Substitutions in a nanobody against a Bacteroidota sulfotransferase

A glutamate in a surface loop, surrounded by aromatic side chains of the binder, is the most distinctive residue of this site. The target is a sulfotransferase family protein from a Bacteroidota bacterium, possibly a single domain of it, and the binder is a nanobody. Every structure here is computed, and every statement about binding is inferred from those models, with nothing measured.

Target sequence: MNVFILSSGRTGTVTFAAACKHIKGYSVGHEQNVCLTGEDRFSYPDNHIEVDNRLSWLLGRLDSRHNSSTFYVHLTRDPKNVYESFYRRRNRFRTIVNAYHEGILMRSDAVSQDSCKDLVHTIDANIKLFLKDKEECSVTVSLENIESDFFEFIRCIGAEIDEEKALKALHTAHNSSPGNRLVALVRSYGSYVRHRILRFPTPFK

Starting nanobody: DVQLQESGGGLVQAGGSLRLSCAASGSTSSINFMGWWRQAPGKEREFVARIFPNGATKLADSVKGRFTISIDSAENTLALQMNRLKPEDTAVYYCFASADRTYWGQGTQVTVSS

The predicted pose of the binder on its target:
Amino acid sequence: MNVFILSSGRTGTVTFAAACKHIKGYSVGHEQNVCLTGEDRFSYPDNHIEVDNRLSWLLGRLDSRHNSSTFYVHLTRDPKNVYESFYRRRNRFRTIVNAYHEGILMRSDAVSQDSCKDLVHTIDANIKLFLKDKEECSVTVSLENIESDFFEFIRCIGAEIDEEKALKALHTAHNSSPGNRLVALVRSYGSYVRHRILRFPTPFK
Amino acid sequence: DVQLQESGGGLVQAGGSLRLSCAASGSTSSINFMGWWRQAPGKEREFVARIFPNGATKLADSVKGRFTISIDSAENTLALQMNRLKPEDTAVYYCFASADRTYWGQGTQVTVSS
């Protein structure tokens, strides 16, 4: 069974992916195929968990390639906290909000909070529409309740997990410190360098 | 092809119990998971419960703690045990099986009188 984590972004995808690494019998990717096109973009091993918020823009193709043995997680966070997080990070390289503002909204001014809010509402509405008739093979996990909701997700799919290591992973990333913000900035820039300058796929971290 | 036959619906007093059954026949080895949806008159269909072959379950929040889903692999029979029934549980209950596509039963009426 393959599992796809759908999100607007800025909802704790790194935390979720880190916890998923302790699930037995599954491989875990985080934005593993984002640089690929064609069939390869949607090509994953069996029993794979993919955390990739950009798949939320590709739902029609994801659904057409996918058979009925796929599970979906809608990873959520308070929308205000999400679009404020996008706004604070608007000047980082390769942000989805800049692509949305310039490419979808066709605006040439500076990214505003209104553009960030519009992005979040659009993605969440599209995910909700996609999952409307898939409740039997989906679950919502909120960042605000990540510990309880993550283990509910595990129970829903009947997976074996190292609970102690998963809980530690959820707790470590969930309790961000000033150093964690600096590490996140360095990782974002390093991802840009690998993608734009060195032409590597974005690694899972 | 998968064929599904529901049974066990009927009229029950509020607070009572019913057990729905769904017998699967045909290409049952191709079934990925099974479950129940319901639809009340004038309402949209509502997810009720689903079970994977490994025994992992999901129940809708409206029925958690009252309903239990199970499968008898020896008989290829899905069951829904419904306890502490409320008038709001009144609906046609549809068994489904997910395989190469989703297969549906014809539905069984559950009516809960107050």

Numbering runs sequentially along each chain, without an antibody scheme. The glutamate is target E136, and binder F33, W37, F47, R50 and F96 all lie against it. On one side, the binder's CDR1 and CDR3 reach the target loop carrying S68 and S69. On the other, CDR2 meets the helix end at target C156 and I157. Each round alters the template, meaning the best design so far, and is compared with it.

Round 1 makes F33R/A56M, and the predicted effect is strongly negative. In the template, binder F33 in CDR1 rests on target E136 and binder A56 in CDR2 on target I157. The variant has no reliable pose. Arginine might seem a natural partner for glutamate, but it replaces a flat ring, while methionine asks for more room than alanine. Either could be responsible.

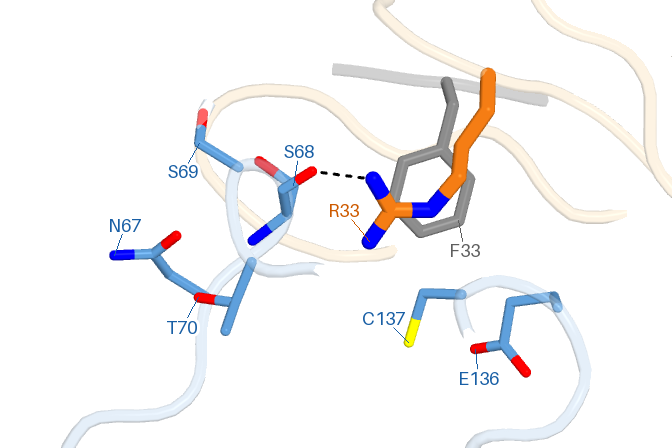
F33R beside target S68, S69 and E136, with the old side chain gray, the new one orange and target residues blue. Dashes in these pictures mark polar contacts in a single prediction; only those that persist from model to model count as bonds in the text.

With F96T/S98I, round 2 is predicted to bind much worse. Both positions are in CDR3, where F96 lies against target E136 and S98 only grazes target S68. No dependable complex emerges. Threonine may leave the glutamate less covered, or isoleucine may crowd the serine loop.

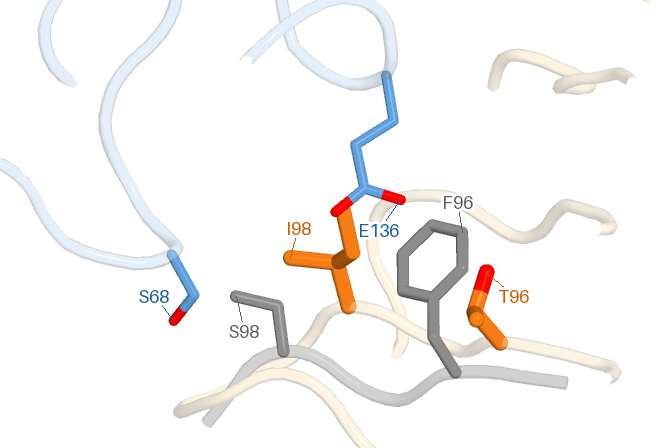
F96T/S98I with target S68 and E136.

Round 3 tests N54A alone, with a large negative predicted effect. Binder N54 in CDR2 hydrogen-bonds to the backbone of target I157, and without it the model cannot place the nanobody with confidence. Backbone groups at a helix end often need an outside partner, which an amide can supply and a methyl cannot.

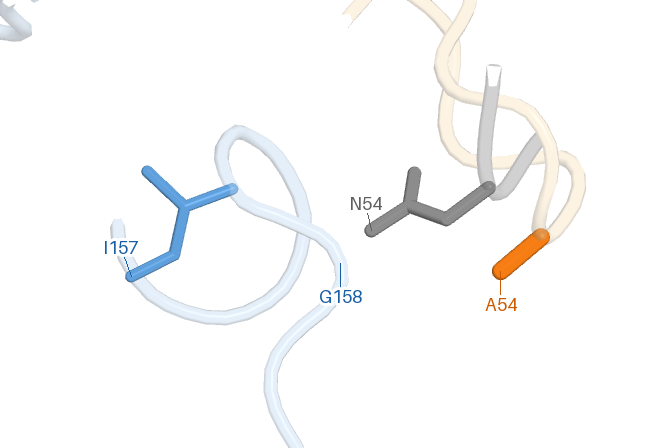
N54A near target I157 and G158.

R50H/F96N, in round 4, is predicted to bind far worse. Binder R50 in CDR2 lies along target E136 and hydrogen-bonds to the backbones of E136 and C156. The variant's placement is uncertain. Histidine is probably too short to bridge those sites, but the ring of binder F96 leaves E136 at the same time, so the blame cannot be assigned.

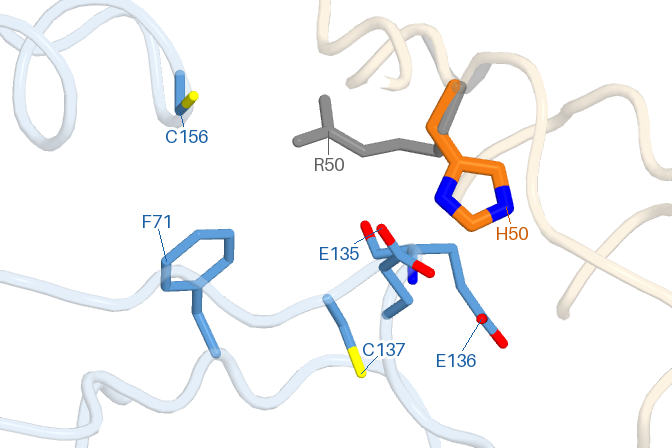
R50H laid onto the template's pose, with target E136 and C156.

Round 5 brings F33N/S98E, and the predicted effect is sharply negative. Binder F33 had covered target E136 and S98 had brushed target S68, but now no credible pose is found. The loss of a ring could explain this, as could a new negative charge near an already acidic patch.

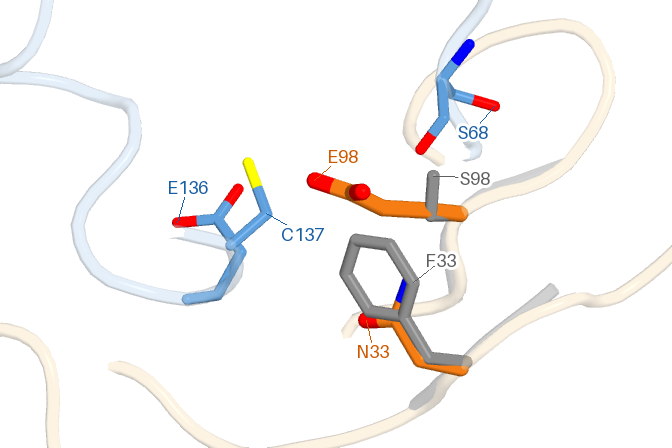
F33N/S98E laid onto the template's pose, with target S68, E136 and C137.

In round 6, N32L/F52W is predicted to bind much worse. Binder N32 in CDR1 hydrogen-bonds to target S68 and touches S69, while F52 in CDR2 sits on target M1 and I157. The model settles on no trustworthy arrangement. Leucine gives up the hydrogen bond and tryptophan adds bulk, and this round cannot separate the two.

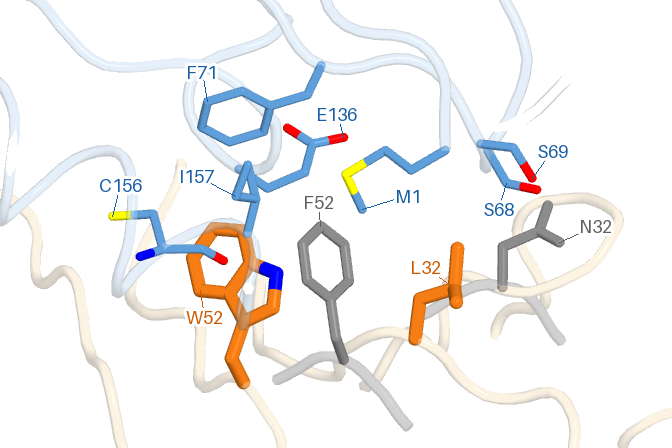
N32L/F52W with target M1, S68, S69 and I157.

Round 7 makes F52I, which is predicted to bind far better. Binder I52 keeps the contact with target I157 but no longer reaches M1. Binder F33 leaves target E136 and settles against M1 and S69, and binder N32 gains a hydrogen bond to S69. The smaller hydrophobic side chain plausibly frees room for the neighboring ring to seat itself. This variant becomes the template.

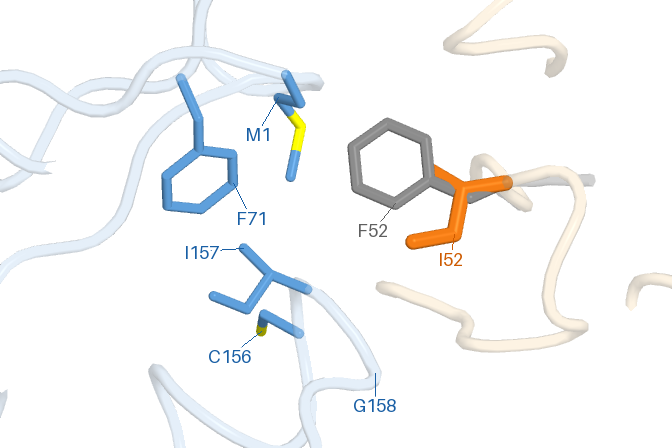
F52I with target M1, F71 and I157.

For I52V/A56F in round 8, the predicted effect is strongly negative. Binder I52 rests on target I157, and A56 now only skims target R155 through G158. The variant yields no reliable pose. Valine may fall short of I157, or phenylalanine may be too large to fit beside the helix end.

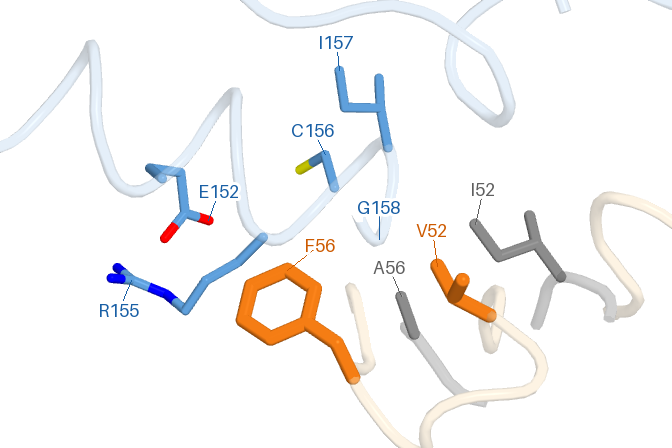
I52V/A56F beside target R155, C156, I157 and G158.

F33Q, the sole substitution of round 9, is predicted to bind much worse. In this template, binder F33 nestles among target M1, S68, S69, T70, F71 and C137. With glutamine there, the complex is no longer confidently modelled. A flexible, polar chain seems a poor replacement for a rigid ring in this partly hydrophobic hollow.

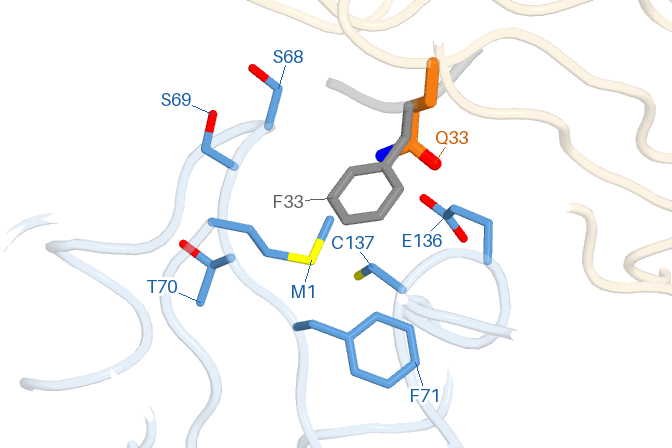
F33Q among target M1, S68, S69, T70, F71 and C137.

Round 10 combines N32V/A99Q, and the predicted effect is positive. Binder N32 had hydrogen-bonded to the side chain and backbone of target S69, whereas V32 simply leans on it. In CDR3, Q99 keeps the backbone hydrogen bond that A99 made to S69 and adds backbone-to-backbone bonds with target S68 and S69. Closer main-chain pairing may outweigh the lost bonds, though the contacts show no direct role for the glutamine side chain and neither substitution is isolated. Both enter the template.

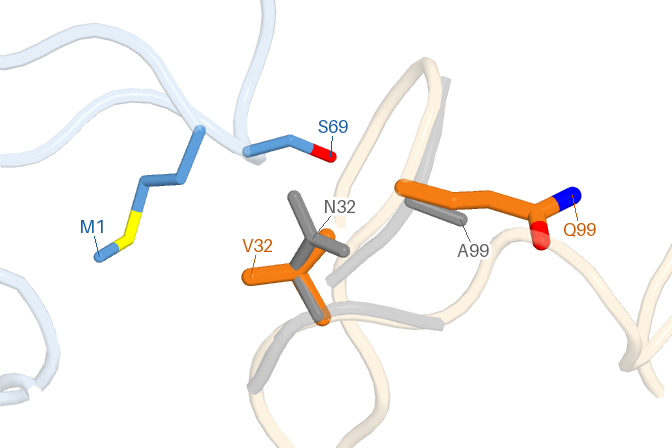
N32V/A99Q with target M1 and S69.

Round 11 tries F33R by itself, and it is predicted to bind far worse. Where the ring filled its hollow, binder R33 touches target F71 and C156 and hydrogen-bonds to the backbones of E136 and C156. The pose shifts. Binder R45 gains a salt bridge to target E136 and V32 moves from target S69 to G158, while binder F47 loses its contact with E136 and R50 its bond to that backbone. The new arginine appears to compete for R50's partners, and the added polar contacts evidently do not repay the disruption.

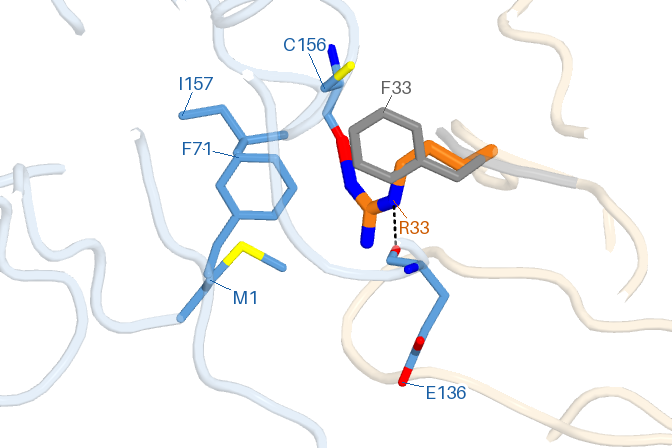
F33R with the old binder laid onto the new pose, near target F71, E136 and C156.

The predicted effect of I52W in round 12 is large and negative. Binder I52 had fitted against target I157, and the tryptophan variant cannot be placed reliably. Given that isoleucine also outperforms phenylalanine here, the likely reason is that large rings crowd the space shared with binder F33.

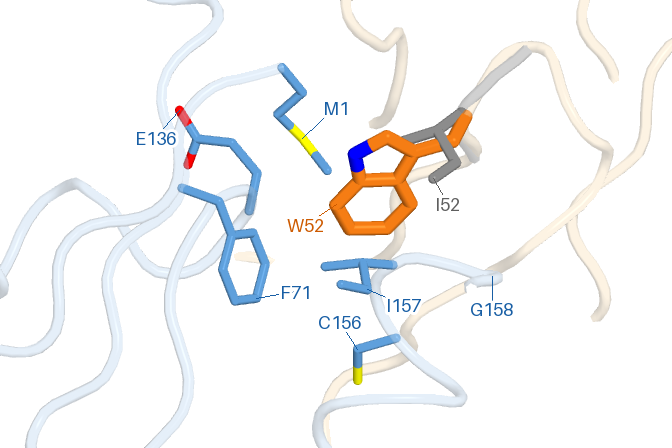
I52W laid onto the template's pose, with target M1, F71 and I157.

Round 13 introduces S30N/F33T and is predicted to bind much worse. Binder S30 in CDR1 had only grazed target S69, and N30 makes no lasting contact. T33 merely brushes target S68, leaving the hollow empty. Binder K58 gains a salt bridge to target E135 but loses its bond to the S138 backbone, while binder N54 and S98 lose their packing on target G158 and S68. The missing ring is the likelier cause, in line with rounds 9 and 11.

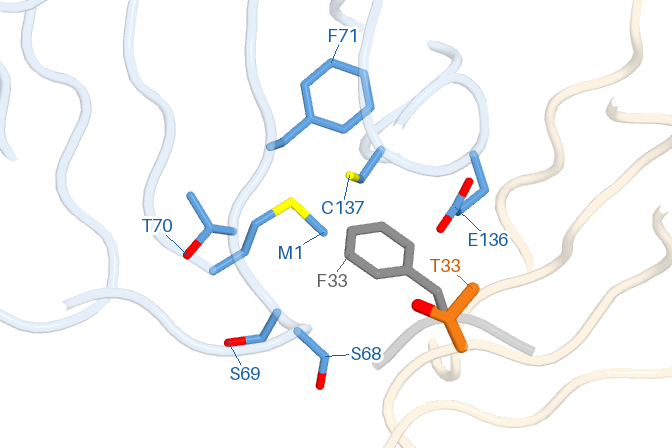
F33T with target M1, S68, S69, T70, F71 and C137.

N54V/S98H in round 14 is predicted to bind worse. In the template, binder N54 hydrogen-bonds to the backbones of target I157 and G158, and S98 rests on target S68. The variant adopts a different pose, with V54 only just reaching target E152 and R155, and H98 against target F71. Like alanine, valine cannot make the amide's bonds, although the larger histidine may also drive the move.

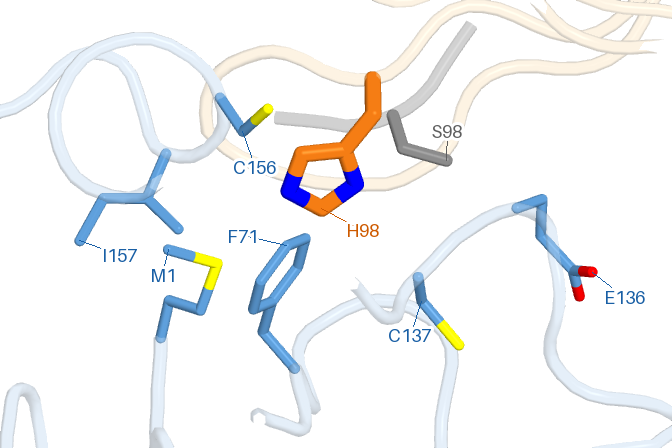
S98H with the old binder laid onto the new pose, near target M1, F71 and E136.

Round 15 makes A56V, and the predicted effect is strongly negative. Binder A56 had lightly touched target R155 through G158, and V56 presses on R155. Binder I52 then loses target I157, and binder F33 loses target S68 and T70. The branched side chain seems to act as a wedge, gaining a local contact while lifting more valuable ones away.

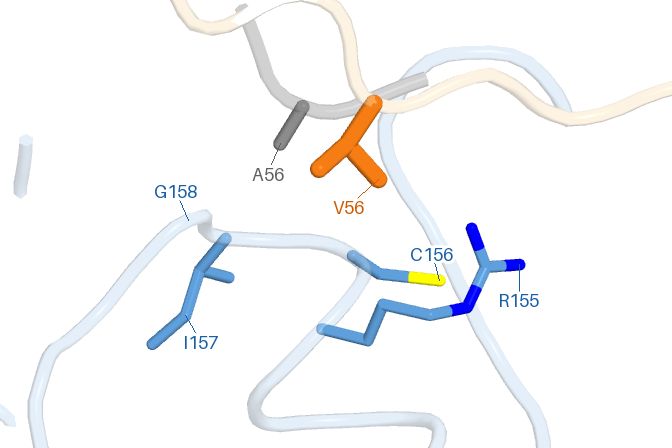
A56V beside target R155, C156, I157 and G158.

The best design overall is the template from round 10, carrying N32V/F52I/A99Q. It is predicted to bind far better than the starting nanobody, and its interface is modelled with confidence.

Final nanobody: DVQLQESGGGLVQAGGSLRLSCAASGSTSSIVFMGWWRQAPGKEREFVARIIPNGATKLADSVKGRFTISIDSAENTLALQMNRLKPEDTAVYYCFASQDRTYWGQGTQVTVSS

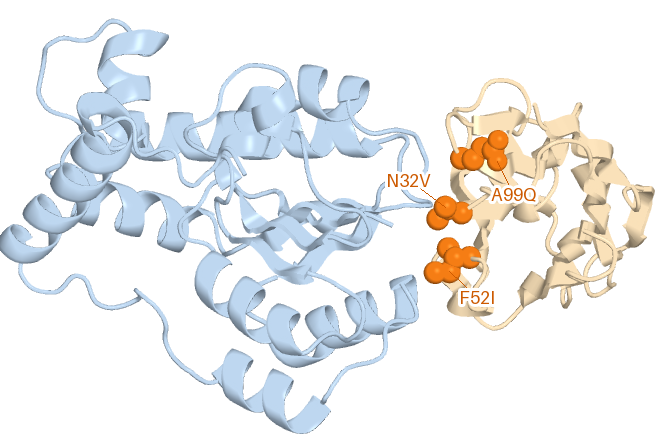
The whole final complex, with the target pale blue, the binder pale orange and the side chains that differ from the start as orange spheres.

Against this target, the predictions favor a phenylalanine at binder position 33, seated among target M1, S68 through F71 and C137. They favor a medium-sized hydrophobic side chain, isoleucine, at 52 against target I157, an asparagine at 54 to bond with the helix-end backbone, and a small alanine at 56. At the target's serine loop, they favor V32 and Q99 as a pair, with the CDR3 backbone bonded to S68 and S69 and a small serine kept at 98.

Target E136 stays enclosed by binder W37, F47, R50 and F96, with R50 and K58 bonding to the nearby target backbone. The evidence for these residues is thinner, since R50 and F96 are changed only alongside other positions and the rest are untested. The predictions argue against polar or charged replacements at 33, large rings at 52, nonpolar replacements at 54 and added bulk at 56, and against any new contact that comes at the cost of the existing fit.